The site on mycothiol acetyltransferase from Microbacterium, the enzyme that completes mycothiol synthesis, set a mixed chemical problem. One part was the protein's first strand, which offered a greasy start, then charged and polar side chains, and a backbone open to pairing. Beside it ran a helix rich in arginine, with an acid, a tryptophan and small residues in between. A binder had to cover oily and charged ground together. The starting point was a 74-residue minibinder. Every structure and every outcome described here was computed by a model; nothing was measured at the bench.

Target sequence: MIIRHAHPDDLPGINAVHEACGRSPWDSRVLDEDPDHCVVVAVVDDTIVGAGKTHHQMDAVAPAPAGYYLGGVSVHPDHRRRGIGHALTRARIDWIWQRSDTVLYFTDDHNVASQRMHAGFGFEEIARAPALLDARADGEYLVLFRAQHPKG

Starting binder: MKRFRVIDSDGDEWLVTSERGDATMRIIDDELILYNADGNWLAAIEVRNAPSEKVYRIRDPRSGTIYDVVKRRL

The two are predicted to dock like this:
Amino acid sequence: MIIRHAHPDDLPGINAVHEACGRSPWDSRVLDEDPDHCVVVAVVDDTIVGAGKTHHQMDAVAPAPAGYYLGGVSVHPDHRRRGIGHALTRARIDWIWQRSDTVLYFTDDHNVASQRMHAGFGFEEIARAPALLDARADGEYLVLFRAQHPKG
Amino acid sequence: MKRFRVIDSDGDEWLVTSERGDATMRIIDDELILYNADGNWLAAIEVRNAPSEKVYRIRDPRSGTIYDVVKRRL
Repeated sequence: MIIRHAHPDDLPGINAVHEACGRSPWDSRVLDEDPDHCVVVAVVDDTIVGAGKTHHQMDAVAPAPAGYYLGGVSVHPDHRRRGIGHALTRARIDWIWQRSDTVLYFTDDHNVASQRMHAGFGFEEIARAPALLDARADGEYLVLFRAQHPKG
Repeated sequence: MKRFRVIDSDGDEWLVTSERGDATMRIIDDELILYNADGNWLAAIEVRNAPSEKVYRIRDPRSGTIYDVVKRRL
């Protein structure tokens, strides 16, 4: 397995993973060159089996601060429980550390698996809301988390 | 042409070659992690059960520098 930066030619493979996860496809512009945007893929036997990206929020929209957010992570169902989600998250956090002392993410309050995985990176809850940025909760709340760079 | 190497926990050699770019490699939690000269993350490769002689071609998204990473049995 290799985790690497995405290339524009990866889009069909990425969207095959999203479809297998029941998620909407990405637009090709997600893979455009952008110094404030990171997209990574997990590859097993030349097949894309996972993808994740970041989001740079320029302005605070209370309670969500401005800063770098982890976006969604998709891992193909047949490749789960191999630490692929953790590896994709580490790669994006390492990328963010070059640009910021904080990393942000949010998820539904009932998504215990995501919250448990991210807790290993030092994420702590800082807010709850029925909506954050452009997202709305599936359940009652989205929970907003922040991790700090361990030492600068 | 630049060449860098590291030995994994199984004693196998990992070779990185690049036409002009410097690199750093680390092995953390059974992954070989590749960084460019500025310390930016480029890739992570699972070292256990990795096939020998497979070439992983890694592009630095900022500079366009290409790194070839291969596992070699010594």

In the starting model, the binder's W41 lay across the target's I3, R4, H5, V40, A91 and D94. Its strand 5 paired with the target's first strand through the backbones of A44 and E46, while A43, I45, Y56 and I58 covered the target's I2. D29 and E31 faced the target's R90 as opposite charges. This design was the first incumbent, and each mutant was compared with the incumbent of its moment.

The first mutant carried L42R and I45V, both on strand 5. L42 had only grazed the target's R4 and H5, and I45 had rested on its I2. Under L42R with I45V, predicted affinity for the target went down sharply, and the incumbent stayed. The model no longer placed this mutant reliably, so its new contacts could not be read. Arginine is larger than leucine and may not have fitted, but the pair alone could not say which substitution did the harm.

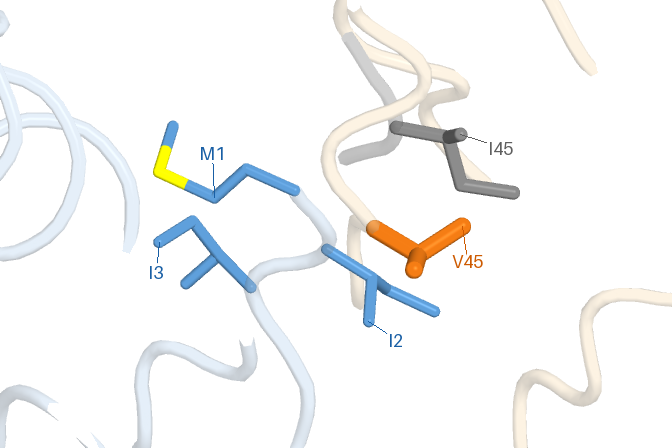
I45V laid onto the earlier design's pose, near the target's M1, I2 and I3, with the old side chain gray, the new one orange and the target's residues blue. The close-ups each come from a single predicted structure, whose polar contacts are dashed; the text goes by what most predictions agree on, which may be fewer bonds.

Next came W41S, in the loop before strand 5. The tryptophan had the broadest contact in the design, touching six target residues, and its backbone hydrogen-bonded to H5. Introduced into the binder, W41S gave a predicted affinity that was badly compromised, so it was dropped. Again no dependable pose remained to inspect. Serine is small and polar, and probably could not replace the wide aromatic surface.

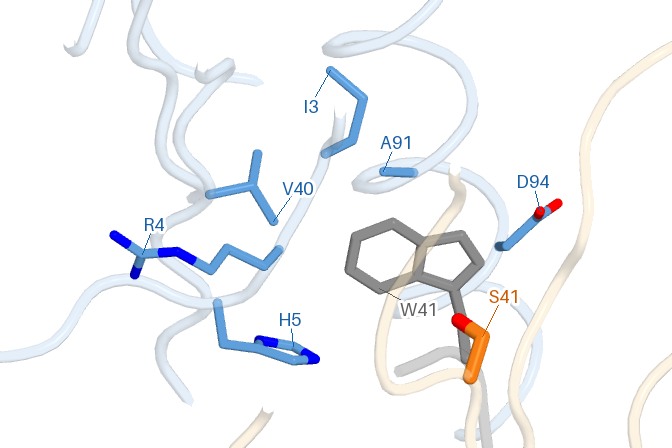
W41S facing the target's I3, R4, H5, V40, A91 and D94.

I45V was then tried by itself. I45 had sat against the target's I2. Relative to the incumbent, the I45V mutant was predicted to bind about the same, and it was not carried forward. V45 still rested on I2, which fits the small change from one branched, oily side chain to another. It also suggested that L42R had caused most of the damage in the first mutant.

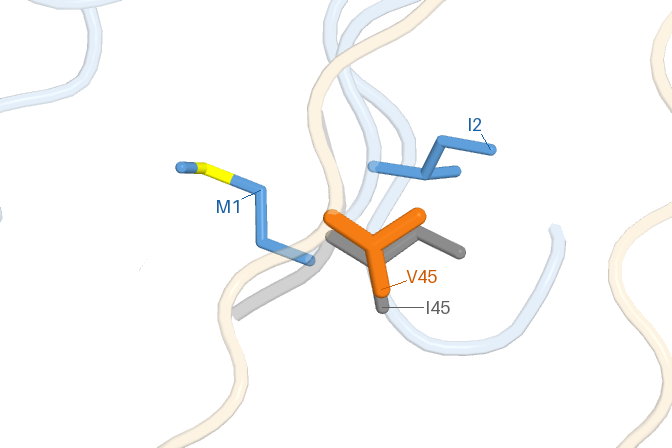
I45V beside the target's M1 and I2.

L42F returned to the strand 5 position whose leucine had made only slight contact with the target's R4 and H5. L42F left the binder's predicted hold on the target much looser than the incumbent's, and it was rejected. The model gave no trustworthy placement from which to read contacts. Phenylalanine and arginine differ in charge and polarity but are both bulkier than leucine, so a lack of room is the simplest inference for both.

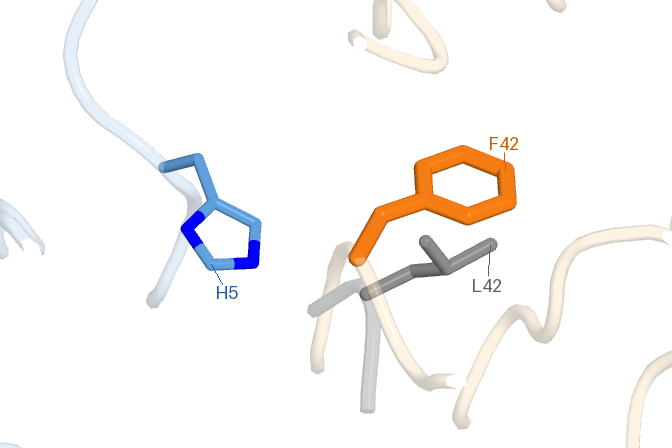
L42F near the target's H5.

Another mutant joined W41M to A44F. W41 still had its six-residue footprint, and A44 paired with the target's I3 through the backbone. The takeaway for W41M with A44F was that predicted binding deteriorated, and the incumbent stood. M41 kept the backbone hydrogen bond to H5 but rested only on A91, while F44 kept its pairing and added contact with I3, R90 and A91. The extra phenylalanine surface apparently did not make up for the lost tryptophan, though the two effects were not separated.

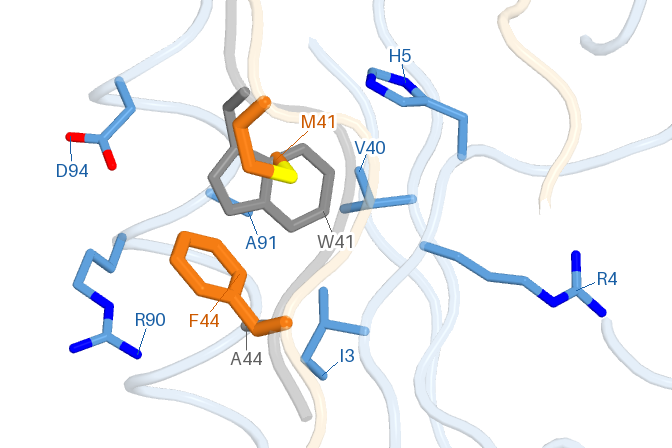
W41M and A44F against the target's I3, R4, H5, V40, R90, A91 and D94.

P61H altered a loop where the proline had sat against the target's H5. Under P61H, predicted affinity for the target went down, and the substitution was discarded. H61 turned to the target's H7 instead. Swapping a compact, nonpolar ring for a larger polar one probably cost the fit against H5.

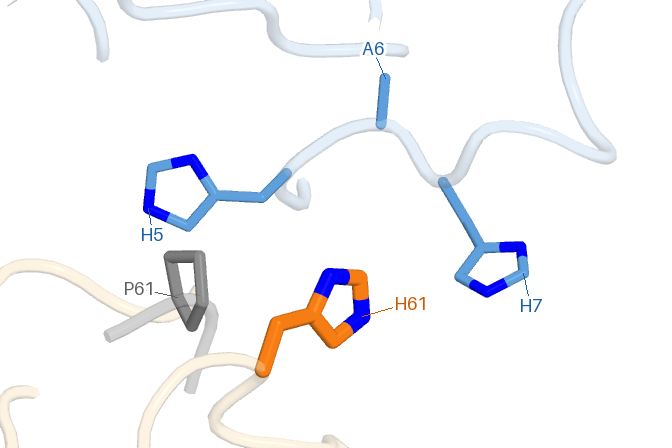
P61H near the target's H5, A6 and H7.

P61S tested a smaller side chain at the same place, again replacing the proline's contact with H5. Introduced into the binder, P61S gave a predicted affinity that was compromised, and the incumbent was kept. S61 made only faint contact with the target's E33, and the binder's R62 moved out of its close approach to the like-charged R99. Losing that repulsion did not rescue the mutant; the missing nonpolar contact with H5 is the likelier cause.

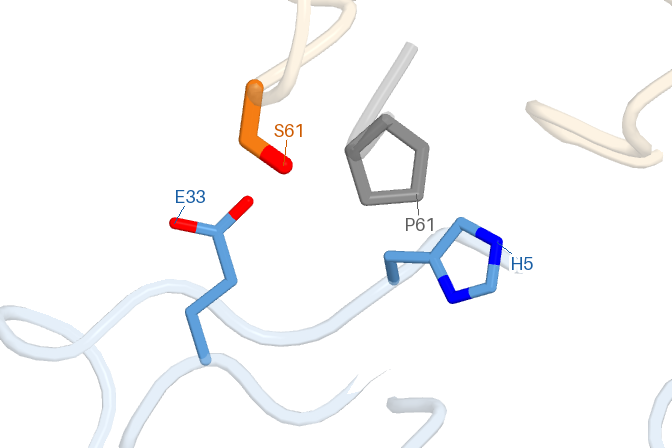
P61S near the target's H5 and E33.

A43Q and E46R were introduced together on strand 5. A43 had touched the target's I2; E46 had paired with M1 through the backbone, rested on it, and formed a salt bridge with R82. Relative to the incumbent, this mutant was predicted to bind far worse, and neither substitution was kept. No reliable pose was left to examine. E46R put a positive charge where an acid had faced the target's R82, a plausible source of repulsion, but A43Q may have contributed too.

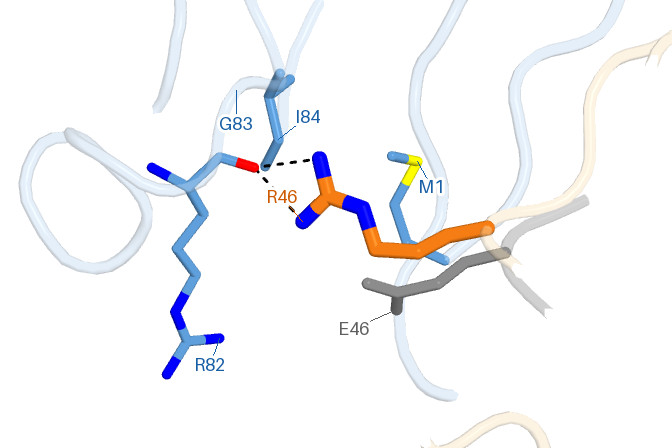
E46R near the target's M1, R82, G83 and I84.

R62Y changed a loop arginine that had sat uncomfortably near the target's R99, positive beside positive. R62Y left the binder's predicted hold on the target about as it was, and the incumbent remained. Y62 now hydrogen-bonded to W95 and R99. Removing a like-charge contact and gaining polar ones looked favorable on paper, yet the contacts did not explain why no net gain followed.

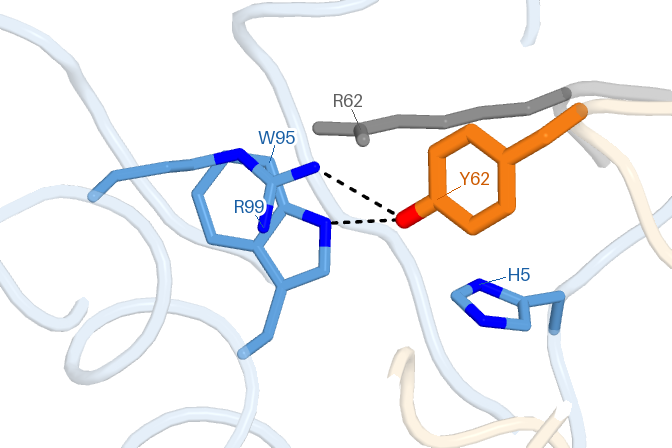
R62Y near the target's H5, W95 and R99.

I28E changed a strand 3 residue that had only skimmed the target's R90. The takeaway for I28E was that predicted binding improved, and this mutant became the new incumbent. E28 lay against R90 and formed a salt bridge with it. An acid beside an arginine is a natural match, and the likely reason for the gain.

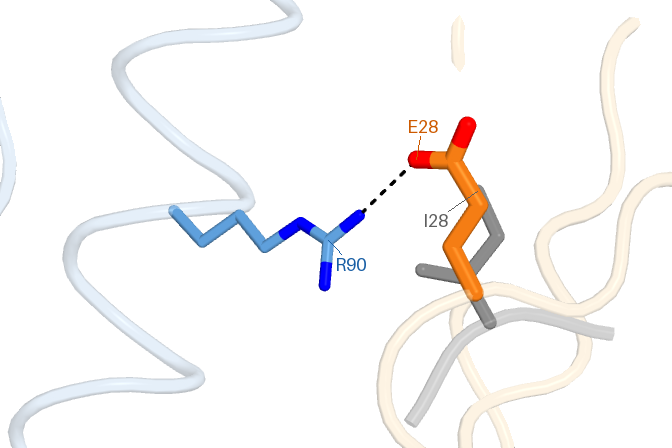
I28E facing the target's R90.

The following mutant combined A23V with E28I, which restored the original isoleucine. A23, in a loop, had no steady target contact; E28 held its salt bridge with R90. Under A23V with E28I, predicted affinity for the target held roughly steady, so the incumbent was unchanged. I28 hydrogen-bonded to R90 through its backbone, and the binder's Y35 gained a hydrogen bond to D94. These may have offset the lost salt bridge, but the pairing left the contribution of A23V unresolved.

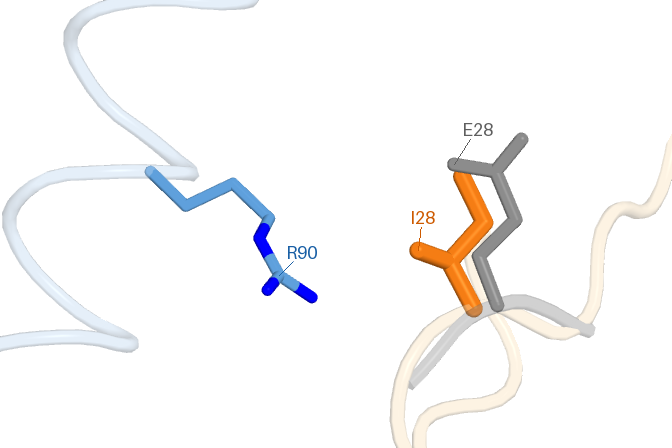
E28I near the target's R90.

D29E and E31I altered two acids, one in a loop and one on strand 4, that had each formed a salt bridge with the target's R90. Introduced into the binder, the pair gave a predicted affinity that was about conserved, and the incumbent stayed. E29 now only brushed R90 and I31 had no steady contact. Meanwhile the backbones of G39 and W41 gained hydrogen bonds to Q98, and R62 no longer crowded R99. Those changes could have compensated, with E28 still present as an acid near R90.

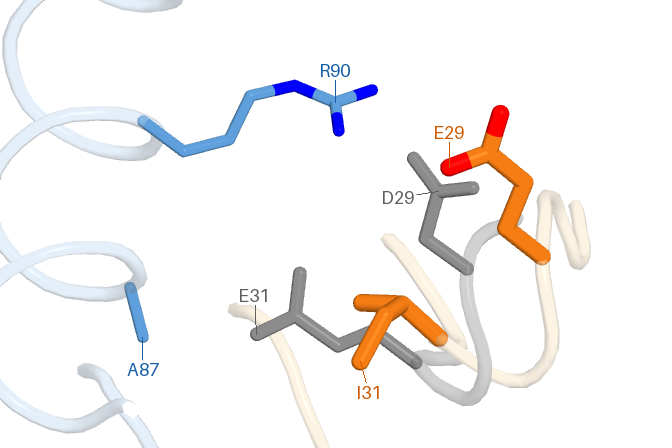
D29E and E31I near the target's A87 and R90.

A23V was next tested alone in the incumbent that carried E28. The alanine had no steady contact with the target. Relative to that incumbent, the A23V mutant was predicted to bind better, and it took over as the incumbent. V23 did not touch the target either, although the binder's N40 gained a hydrogen bond to R99. Valine's extra oily bulk may have steadied the binder itself, but the contacts gave no direct explanation.

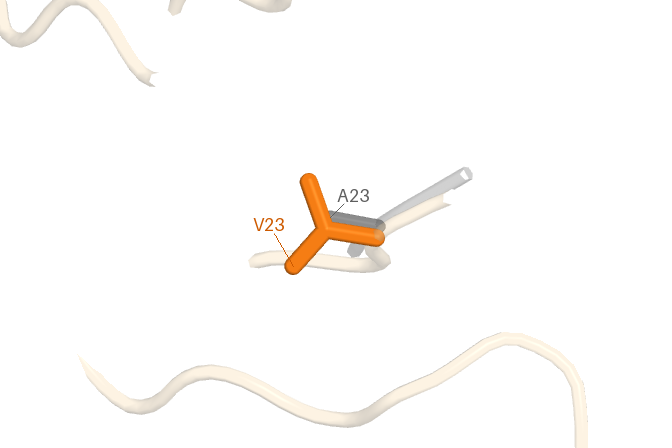
A23V, with no target residue close enough to be drawn.

I45L came together with P61N. I45 had rested on the target's I2 and P61 on its H5. The double mutant's predicted hold on the target was looser than the incumbent's, and both substitutions were dropped. L45 stayed on I2, while N61 only grazed H5, A6 and E33; D29 lost its packing on R90, N40 its hydrogen bond to R99, and R62 its contact with P35. As with histidine and serine, a polar side chain had replaced proline's nonpolar contact, though I45L could have shared the blame.

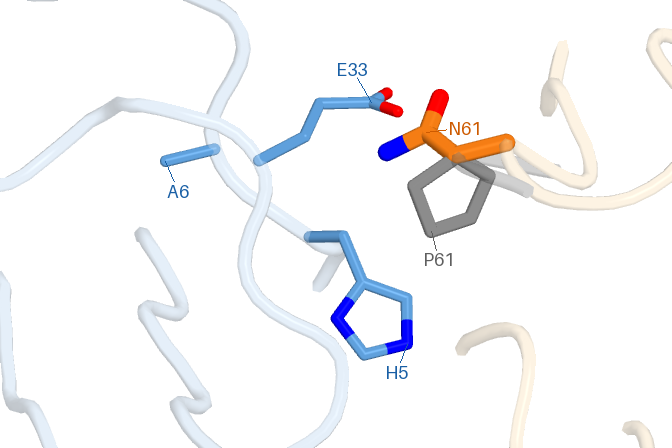
P61N near the target's H5, A6 and E33.

T65V sat on strand 7, where the threonine had no steady target contact. The takeaway for T65V was that predicted binding held about steady, and the incumbent was retained. V65 also stayed clear of the target, while the backbone of E28 picked up a hydrogen bond to R90. A similar-sized substitution away from the interface would be expected to have little effect.

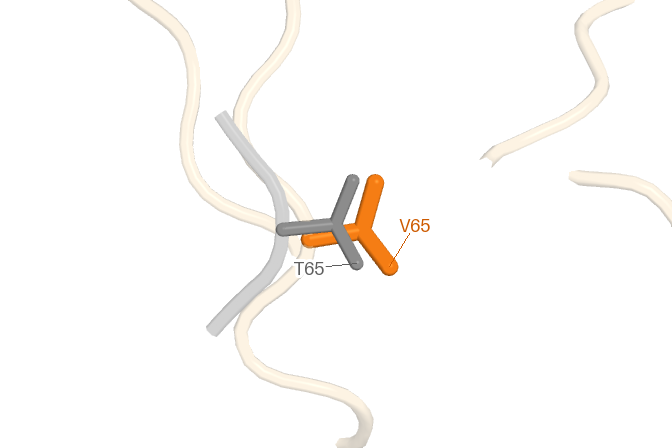
T65V, with no target residue close enough to be drawn.

A50I enlarged a loop residue that had made no steady contact with the target. Under A50I, predicted affinity for the target went down steeply, and the incumbent stood. I50 did reach I2, but I58 shifted from I2 to R4, D29 lost its packing on R90, and N40 lost its hydrogen bond to R99. The added bulk probably disturbed an arrangement that had already covered I2.

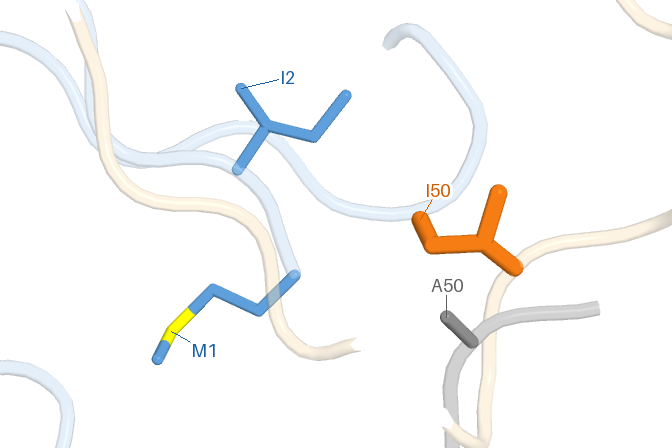
A50I near the target's M1 and I2.

E46K reversed the charge at the strand 5 position that paired with M1 through its backbone and rested on it. Introduced into the binder, E46K gave a predicted affinity that was compromised, and it was not adopted. K46 kept both contacts with M1, so the difference lay elsewhere. A positive charge in the neighborhood of the target's R82 was probably unwelcome, as it may have been with E46R.

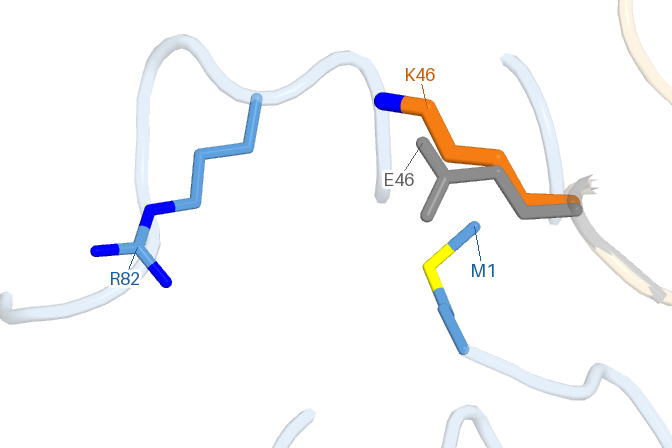
E46K near the target's M1 and R82.

D12N on strand 2 and S52Y in a loop were tried together. Neither D12 nor S52 had a steady contact with the target. Relative to the incumbent, this mutant was predicted to bind better, and both substitutions were carried forward in a new incumbent. N12 and Y52 also remained off the target, and R62 even lost its contact with P35. The contacts did not explain the gain, nor could it be assigned to either substitution.

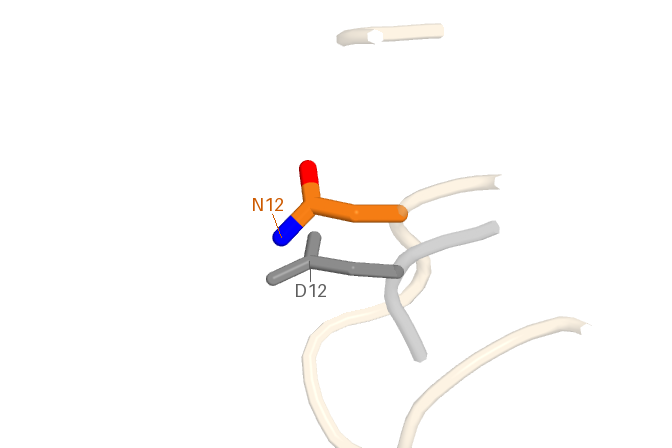
D12N, with no target residue close enough to be drawn.

A43F and Y56W enlarged two neighbors of the target's first strand. A43 had rested on R4, and Y56 on I2. The double mutant's predicted hold on the target was far looser than the incumbent's, and it was rejected. F43 and W56 both touched I2, and I33, Y35 and N40 gained contacts with R90, D94 and Q98, but I58 lost I2. Too much bulk in a confined space is a reasonable guess, though the two substitutions were not separated.

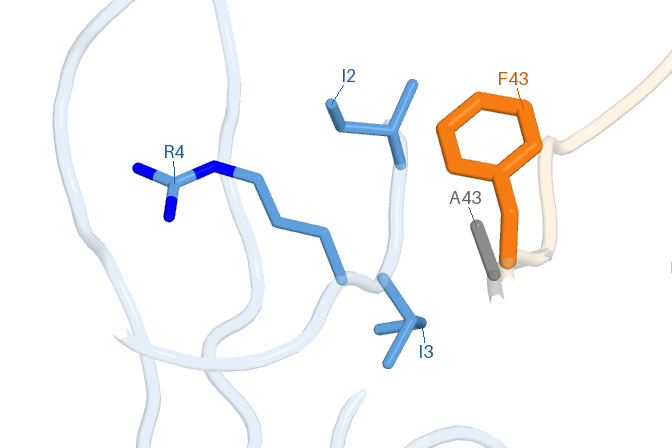
A43F near the target's I2, I3 and R4.

The best design overall was therefore the one carrying D12N, A23V, I28E and S52Y, with a predicted affinity far better than the starting binder's.

Final binder: MKRFRVIDSDGNEWLVTSERGDVTMRIEDDELILYNADGNWLAAIEVRNAPYEKVYRIRDPRSGTIYDVVKRRL

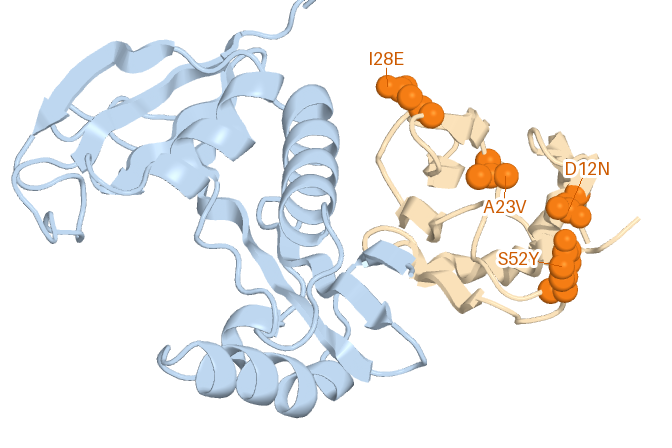
The whole final complex, with the target pale blue, the binder pale orange and the side chains that differ from the start shown as orange spheres.

Taken together, the predictions favored a binder that treated the site as two surfaces. Against the first strand, they favored a broad aromatic at 41: serine there was predicted to be far worse, and methionine, tested only alongside A44F, was also predicted to be worse. Strand 5 supplied backbone pairing through A44 and E46. Position 45 needed a modest oily side chain for the target's I2, and valine was predicted to serve about as well as isoleucine. Position 61 favored proline against H5, since histidine and serine each weakened the prediction and asparagine did so in company with I45L.

Against the helix, the target's R90 called for acid. E28 was the clearest case, while D29 and E31 seemed partly replaceable once E28 was in place. At 46, the predictions favored keeping glutamate over lysine, with arginine suspect but tested only beside A43Q. R62 remained close to the like-charged R99, yet tyrosine brought no predicted gain there.

The main thing to avoid was added bulk where the fit was already close: phenylalanine at 42, isoleucine at 50, and probably large side chains at 43 and 56, which were enlarged only together. Positions off the interface still mattered. A23V alone, and D12N with S52Y as a pair, were each predicted to help, for reasons the contacts did not show.